# Tuning a nanobody against S-adenosylmethionine decarboxylase proenzyme

The target, S-adenosylmethionine decarboxylase proenzyme: MKKVLGEHLIIELYNCDPKILNNKDEIETILKKAAVESGSTVVGSVSHKFSPQGVSVATLIAESHLAIHTWPEHRYAAVDIFTCGDEADPSEAYRYIKDALKAEGWYVREMQRGLHSIQSDRLYLKL

The starting nanobody: QVQLQESGGGLVQPGGSLRLSCAASGTTFSLFATGWYRQAPGKERELVASIYYSGRIRYAESVEGRFTISRDNVKNTLYLQMNSLKPEDTAMYYCRDLFYQSWGQGTQVTVSS

Folding the sequences together gives this model.
């Protein structure tokens, strides 16, 4: 079977509702509800509203985390969803957030996490 | 805050049916993701069925095809229809609000000859 420890979605959301993007409490609630929708358990959350606008939220779940950073002036949000285990489905969290922000465009990258070395492959970082 | 009260448990023969109810108060139930859990003696609580904000439903493998979770928006009530009951289904059944992570008091289901 697979040797994946977690699944990480790195998400661009375009043409979102700027009033929602600039609402700290609503964004935090959206992330908590998205975590629940994915089958995850929320253990904690922090949020911050920037001047003149923009919101950041990080939500810790038993299965890892969700995070969002918003740019209302660009109608854009950057979202991270990292889940571990077989029970959580990060695509359900992504779908919830996308719909809640009323995004009209998106781009999603998926990365599988947890493999440290692969004998048939050579992986190293080059700057 | 949400308040949850289960009902509908009882004693039933193998192969029988029961319908559990969970009355929710404090908010409208359409705003909740909720689930049914059960705990047999000496075991940990386990998820039986859940329904999410989108209306998406998930069942434990052990009950799929036999149990049906549903919501009634008018009555503000969550249901669990349990058919083809087996002795292994004997447990205290709890409803849970998945957002607030609060529990009801539970209702006993006993499947015995």
């Amino acid at each position: 079977m697979k040797k994946v420890l977690g699944e990480h979605l790195i998400i661009e959301l375009y043409n979102c509702d700027p009033k929602i993007l600039n609402n700290k409490d609503e964004i935090e609630t959206i992330l908590k509800k998205a975590a629940v929708e994915s089958g995850s358990t929320v253990v904690g959350s922090v949020s911050h509203k920037f001047s003149p606008q923009g919101v950041s939220v990080a939500t810790l779940i038993a299965e890892s985390h969700l995070a969002i950073h918003t740019w209302p002036e660009h109608r854009y949000a950057a979202v991270d969803i990292f889940t571990c285990g077989d029970e959580a489905d990060p695509s359900e969290a992504y779908r919830y957030i996308k719909d809640a922000l009323k995004a009209e465009g998106w781009y999603v990258r998926e990365m599988q996490r947890g493999l440290h070395s692969i004998q048939s492959d050579r992986l190293y970082l080059k700057l | 805050q949400v308040q949850l009260q289960e009902s509908g448990g009882g004693l039933v023969q193998p192969g029988g049916s029961l319908r559990l109810s969970c009355a929710a108060s404090g908010t409208t139930f359409s705003l909740f993701a909720t689930g049914w859990y059960r705990q047999a003696p000496g075991k940990e609580r386990e998820l039986v069925a859940s329904i999410y904000y989108s209306g998406r439903i998930r069942y434990a493998e052990s009950v799929e095809g036999r149990f049906t979770i549903s919501r009634d928006n008018v009555k503000n009530t969550l249901y669990l229809q349990m058919n083809s009951l087996k002795p292994e289904d004997t447990a205290m059944y709890y409803c849970r609000d998945l957002f607030y992570q609060s529990w009801g008091q539970g209702t006993q289901v006993t499947v015995s000859s």

The site combines helical target residues (Lys32, Lys33, Val36, Glu37, Ser38, Glu92 and Tyr96) with loop residues (Gly39, Thr41, Val42 and Glu87). The starting nanobody meets it mainly through its CDR2 and CDR3 loops. Numbering runs sequentially along each chain and follows no antibody scheme.

Every structure and outcome here comes from computation, with nothing measured at the bench. Each design is built on and compared with the template, meaning the best design so far. Replacements are always in the nanobody.

## Tyr53Val + Arg58Phe

What happens when two CDR2 residues turn purely hydrophobic? Tyr53 rests against the target's Lys33, Val36 and Tyr96 and makes a backbone hydrogen bond with its Glu37. Arg58 hydrogen-bonds to the backbone of the target's Glu87.

Result: The pair is predicted to be very damaging, and no reliable binding pose emerges. Valine has far less reach than tyrosine, and phenylalanine cannot donate a side-chain hydrogen bond. Either loss could be responsible.

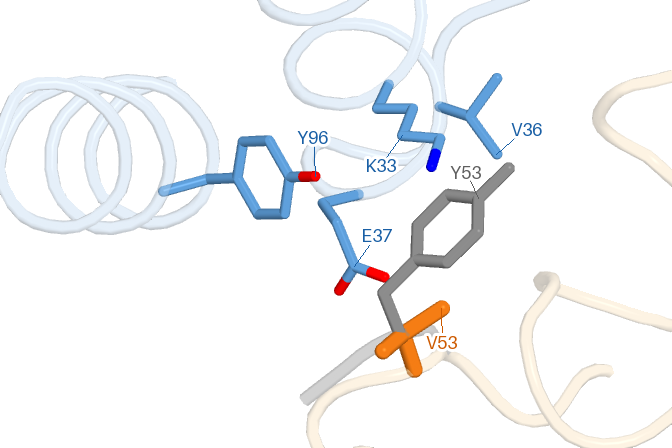
Tyr53Val beside target Lys33, Val36, Glu37 and Tyr96, with the old side chain in gray, the new one in orange and the target's residues in blue. Here and below, any dashes link polar atoms that lie close in one sampled model; the description keeps to bonds found in a majority of the models.

## Ser54Asn

How does a larger polar residue fare at position 54? Ser54, in CDR2, hydrogen-bonds to the target's Glu37 through both backbone and side chain.

Result: This design is a poorer predicted binder. Asparagine keeps the hydrogen bonding and also presses against Glu37, so the contacts do not explain the decline. Possibly the bulkier amide fits less comfortably than serine's hydroxyl.

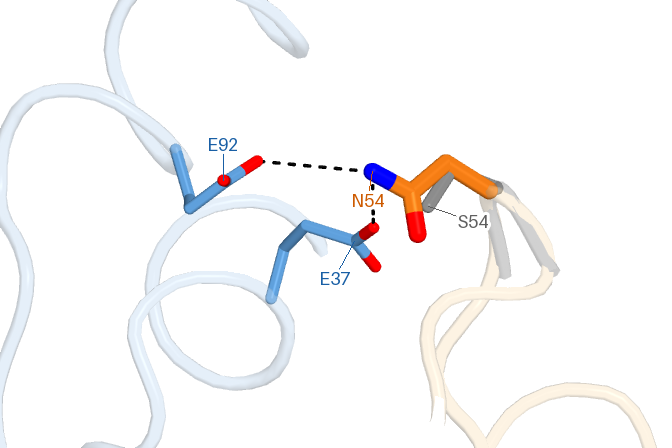
Ser54Asn with target Glu37 and Glu92.

## Arg58Lys

Does it matter which positive residue sits at position 58? Arg58 donates a hydrogen bond to the backbone of Glu87, in a target loop.

Result: The replacement is predicted to be harmless but brings no clear gain, so the template stays. Lysine forms a salt bridge with Glu87 in place of the backbone bond, probably an even trade.

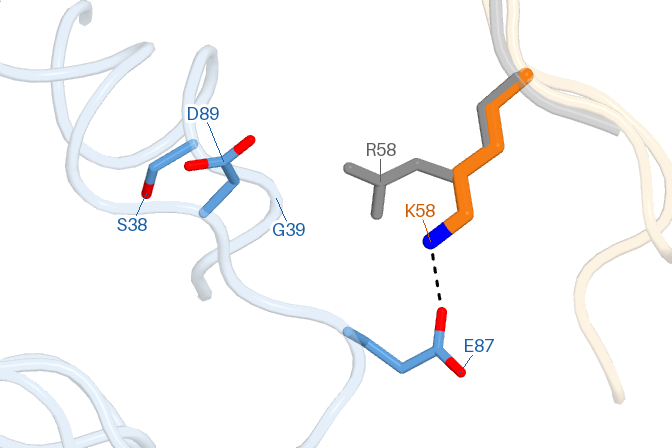
Arg58Lys near target Ser38, Gly39, Glu87 and Asp89.

## Ala33Gly + Tyr52Glu + Ser54Gln + Gln101Leu

What comes of changing all three binding loops at once? The nanobody's Ala33, in CDR1, only grazes the target's Val36. Tyr52 lies against the target's Glu37, Ser54 hydrogen-bonds to that same glutamate, and Gln101, in CDR3, hydrogen-bonds to the backbone of the target's Val42.

Result: Predicted binding is far poorer, with no dependable pose. Glu52 would bring a negative charge next to Glu37, Gln54 adds bulk, and Leu101 has no polar group to offer Val42. These are all plausible costs, but they cannot be separated here.

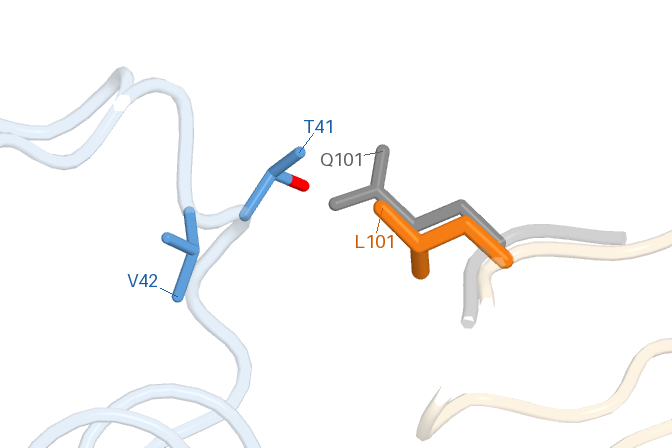
Gln101Leu laid onto the template's pose, with target Thr41 and Val42.

## Tyr52Phe + Leu98Tyr

What is the effect of removing one hydroxyl and adding an aromatic ring elsewhere? Tyr52 sits against the target's Glu37, while Leu98, in CDR3, makes a hydrophobic contact with the target's Val36.

Result: Together they are predicted to be very harmful, and the complex cannot be placed with confidence. Tyrosine may be the wrong shape for the space beside Val36, or the hydroxyl at position 52 may matter more than its contacts suggest.

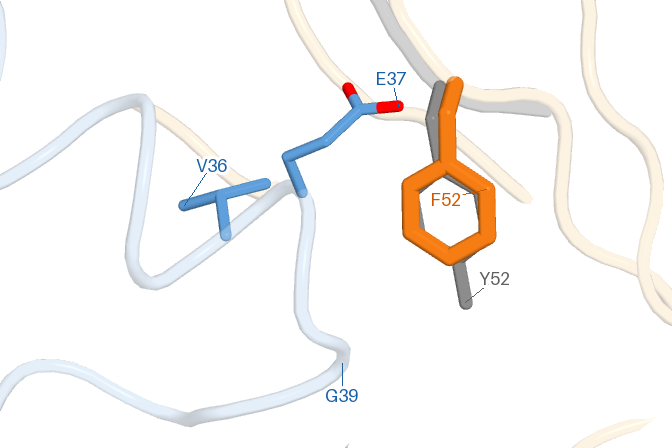
Tyr52Phe overlaid on the template's pose, near target Val36, Glu37 and Gly39.

## Leu98Ala

How does the design respond to a smaller side chain at position 98? Leu98's partner on the target is Val36.

Result: This single replacement is predicted to be severely damaging, leaving no trustworthy pose. Alanine is probably too short to cover Val36. Leucine may also help shape CDR3, so a residue with a modest footprint can still matter a great deal.

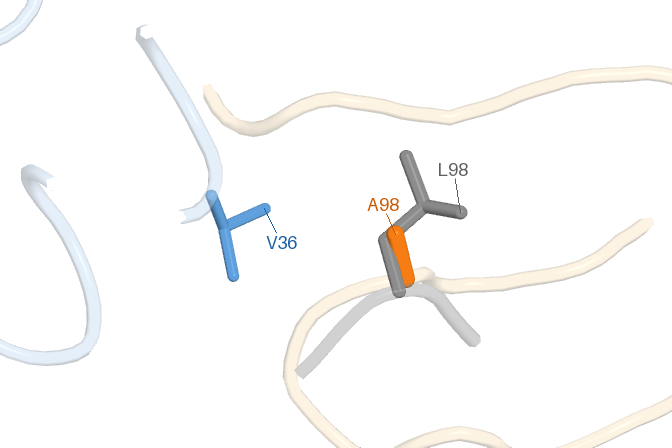
Leu98Ala opposite target Val36.

## Tyr53Asn + Ser54Thr + Arg58Lys + Leu98Phe

How does a reworked CDR2 combine with a ring at position 98? Tyr53 touches the target's Lys33, Val36 and Tyr96, and both it and Ser54 hydrogen-bond to the target's Glu37. Arg58 bonds to the target's Glu87 backbone, and Leu98 meets its Val36.

Result: The design is a much poorer predicted binder and has no convincing pose. Arg58Lys is tolerated alone, so suspicion falls on the others: a lost ring at 53, a branched side chain at 54 and extra bulk at 98.

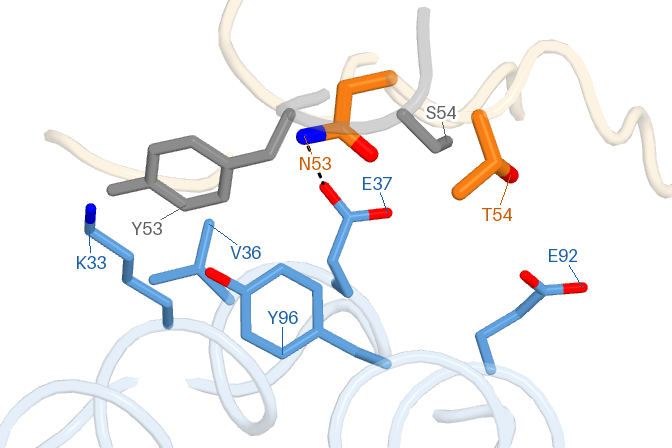
Tyr53Asn and Ser54Thr with target Lys33, Val36, Glu37, Glu92 and Tyr96.

## Tyr52Trp + Tyr53Phe + Arg58Asn + Leu98His

What does a different set of rings do, alongside a neutral residue at position 58? Tyr52 and Tyr53 together lie along the target's Lys33, Val36, Glu37 and Tyr96. Arg58 reaches the target's Glu87, and Leu98 its Val36.

Result: The combination is predicted to be highly damaging, and its binding geometry is uncertain. Tryptophan may crowd Glu37, asparagine may fall short of Glu87, and histidine is a polar partner for Val36. No single replacement can be blamed.

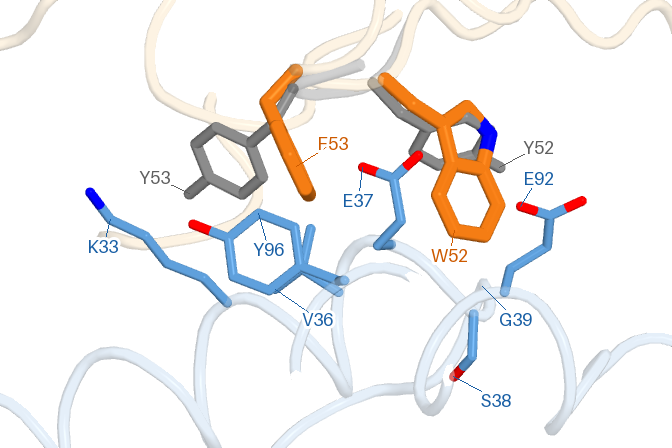
Tyr53Phe and Tyr52Trp placed on the template's pose, with target residues including Val36, Glu37 and Tyr96.

## Tyr53Ile + Arg56Val

How do branched hydrophobic residues suit CDR2? Tyr53 spans the target's Lys33, Val36 and Tyr96 and makes a backbone bond with its Glu37. Arg56 hydrogen-bonds to the Glu37 backbone and lies against the target's Glu92, forming a salt bridge.

Result: These replacements are predicted to be very harmful, and no pose can be trusted. Valine can supply neither arginine's charge nor its side-chain hydrogen bonds, a likely cost on this acidic patch. Losing the ring at 53 may contribute too.

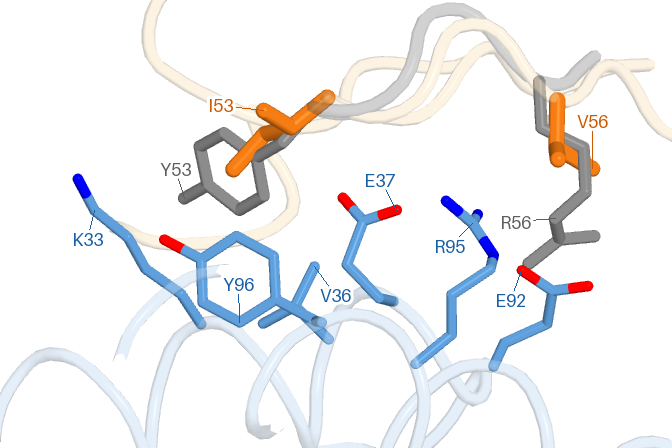
Tyr53Ile and Arg56Val near target Lys33, Val36, Glu37, Glu92, Arg95 and Tyr96.

## Thr34Ala

What does trimming a residue in CDR1 do? Thr34 has no lasting contact with the target.

Result: Thr34Ala is predicted to be helpful, and this design becomes the template. Alanine makes no steady contact either, so the gain has no direct explanation at the interface. A smaller side chain may let the nearby loops settle differently.

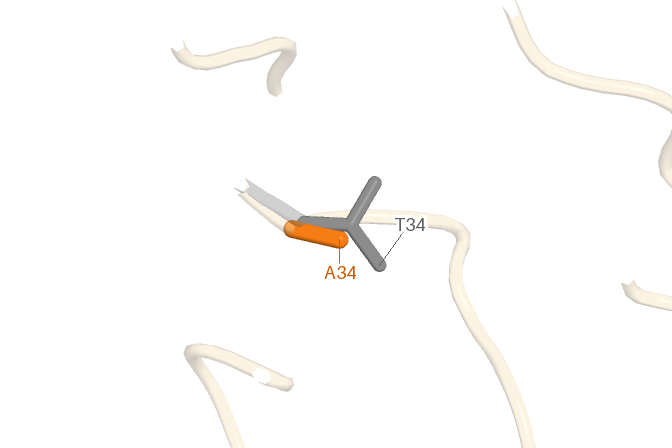
Thr34Ala, with no target residue close enough to be drawn.

## Phe99Val

What happens when a CDR3 ring gives way to a short, branched side chain? Phe99 leans on the target's Lys32 and Lys33, whose long carbon chains offer a nonpolar surface.

Result: The replacement is predicted to be harmful, so Phe99 stays. Valine touches Lys33 and Val36 but misses Lys32, probably for lack of length. Other contacts shift too. The nanobody's Phe32 now meets the target's Lys33, Glu37 and Tyr96, while Tyr53 leaves Lys33 and Val36, and Arg56 no longer lies snugly against Glu92.

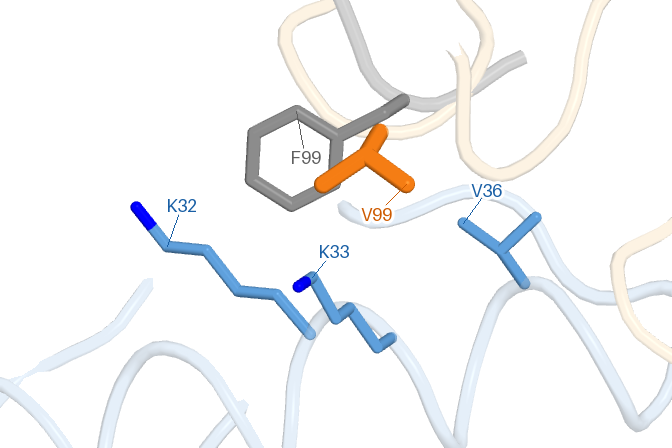
Phe99Val with target Lys32, Lys33 and Val36.

## Ser54Gly + Arg56Asp

What follows from removing one side chain and reversing a nearby charge? Ser54 hydrogen-bonds to the target's Glu37. In the current template, Arg56 bonds to the Glu37 backbone and forms salt bridges with both Glu37 and the target's Glu92.

Result: This is a far poorer predicted binder, without a credible pose. Aspartate would probably be repelled by the glutamates that attract arginine, and glycine gives up serine's hydroxyl. Both may play a part.

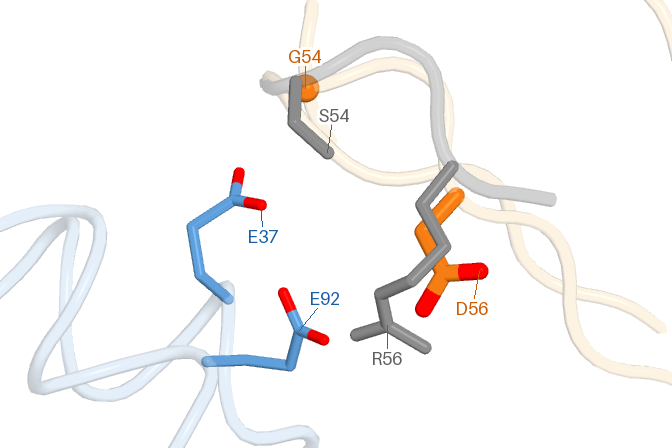
Arg56Asp and Ser54Gly facing target Glu37 and Glu92.

## Tyr53His + Phe99Leu

How do smaller side chains fare in place of two aromatic residues? Tyr53 covers the target's Lys33, Val36 and Tyr96 and makes a backbone bond with its Glu37. Phe99 rests on the target's Lys32 and Lys33.

Result: The pair is predicted to be advantageous, and both replacements join Thr34Ala in the template. His53 keeps the Glu37 bond and the Tyr96 contact but lets go of Lys33 and Val36. Leu99, unlike valine, still reaches both lysines. Meanwhile the nanobody's Phe32 settles against Lys33, Val36 and Tyr96.

The smaller residues may make room for Phe32, though neither can be credited alone. Phe32 also gains contacts with Phe99Val, so recruiting it is apparently not enough.

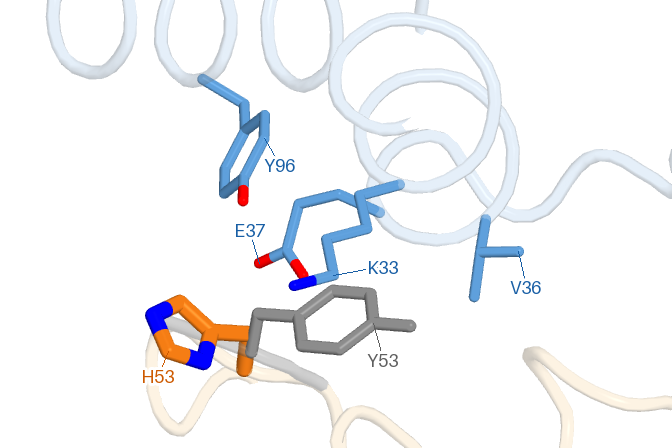
Tyr53His with target Lys33, Val36, Glu37 and Tyr96.

## Arg58Lys + Tyr100Arg

What does an extra positive charge in CDR3 do alongside lysine at 58? In this template, Arg58 lies against the target's Glu87, making a backbone hydrogen bond and a salt bridge. Tyr100 has no persistent target contact.

Result: The pair is predicted to be tolerated, with little change either way, and is not carried forward. Lys58 keeps the hydrogen bond and salt bridge but loses the close packing. Arg100 finds no steady partner, which may be why its charge adds nothing evident.

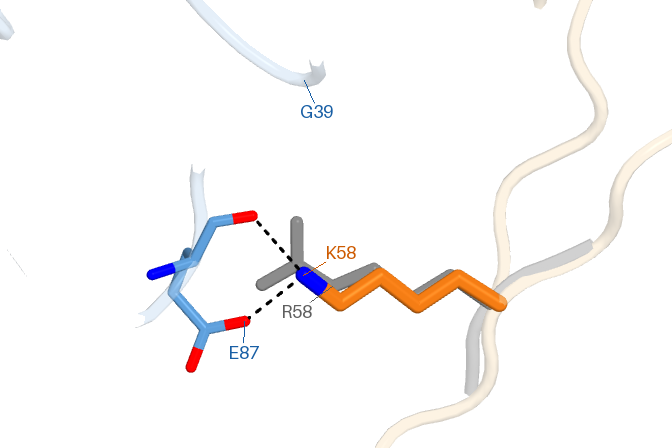
Arg58Lys beside target Gly39 and Glu87.

## Leu31Ile + Arg58Lys

How do two conservative replacements combine? Leu31, in CDR1, has no stable contact with the target, while Arg58 engages the target's Glu87 through packing, a hydrogen bond and a salt bridge.

Result: Predicted binding is essentially unchanged, and the template stands. Ile31 likewise has no stable contact, and Lys58 preserves the polar links to Glu87. The two basic residues look largely interchangeable here.

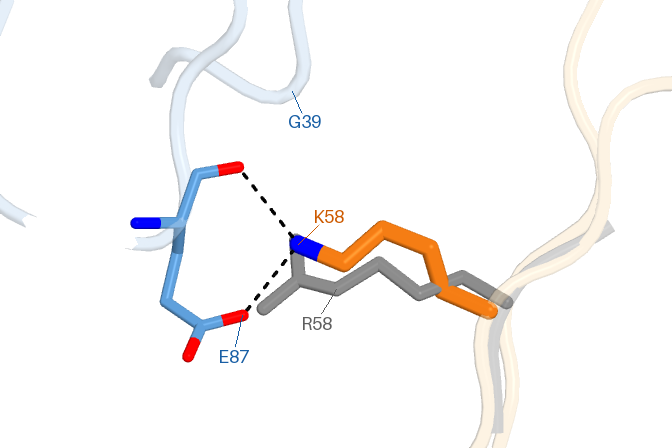
Arg58Lys with target Gly39 and Glu87.

## Phe29Glu + Leu31Ile + Ile57Thr + Arg58Lys

What happens when two polar replacements accompany that same pair? Phe29 and Leu31 in CDR1, and Ile57 in CDR2, have no sustained target contacts. Arg58 is paired with the target's Glu87.

Result: This design is a better predicted binder, and all four replacements are kept. Lys58 again makes its hydrogen bond and salt bridge, while the other three still lack steady contacts.

Since Leu31Ile + Arg58Lys is neutral on the same template, the gain seems to need Phe29Glu, Ile57Thr or both. The contacts do not reveal why, although swapping hydrophobic residues for polar ones could alter how the loops sit.

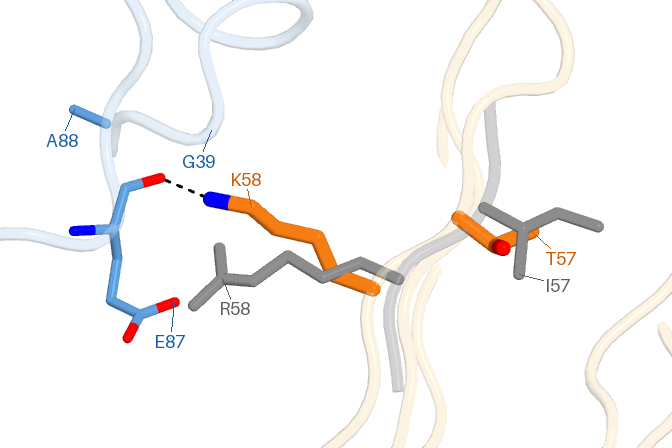
Arg58Lys and Ile57Thr near target Gly39, Glu87 and Ala88.

## The final design

The best design overall carries Phe29Glu + Leu31Ile + Thr34Ala + Tyr53His + Ile57Thr + Arg58Lys + Phe99Leu. It is a far better predicted binder than the starting nanobody, and its interface is modelled with confidence.

Its sequence: QVQLQESGGGLVQPGGSLRLSCAASGTTESIFAAGWYRQAPGKERELVASIYHSGRTKYAESVEGRFTISRDNVKNTLYLQMNSLKPEDTAMYYCRDLLYQSWGQGTQVTVSS

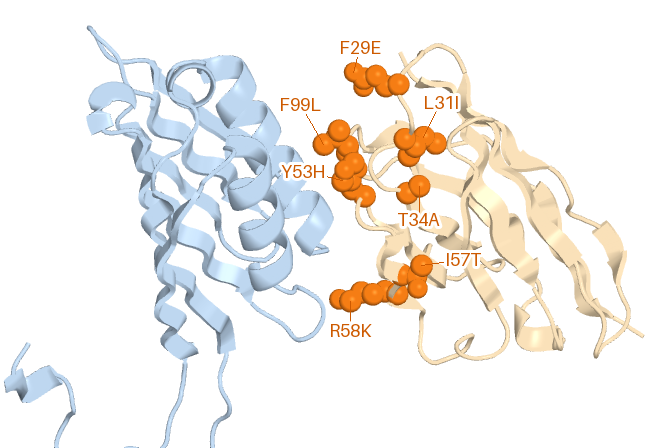
The whole final complex, with the target in pale blue, the nanobody in pale orange and the side chains that differ from the start as orange spheres.

## What this target wants from a binder

On the acidic side of the site, the predictions favor hydrogen bonds and positive charge from CDR2. The target's Glu37 is the hub, engaged by the nanobody's Tyr52, His53, Ser54 and Arg56. Serine is preferred to asparagine at 54. Arg56 pairs with the target's Glu92, and either lysine or arginine at 58 suits its Glu87.

On the target's Lys32, Lys33, Val36 and Tyr96, the predictions favor well-sized nonpolar packing. The nanobody's Phe32 covers the last three, His53 adds a small ring against Tyr96, and Leu99 spans the lysines. Leucine is worth keeping at 98, even though it is not among the final design's main contacts, as every design that changes it fares much worse. Gln101 supplies a hydrogen bond to the target's Val42 backbone.

The clearest things to avoid are alanine at 98, valine at 99 and asparagine at 54. Acidic residues facing Glu37 or Glu92, and the loss of Tyr52 or Arg56, also look risky, though that evidence comes only from combined replacements. Finally, the predictions favor attention to residues just outside the interface, such as alanine at 34 and a polar residue at 29, 57 or both.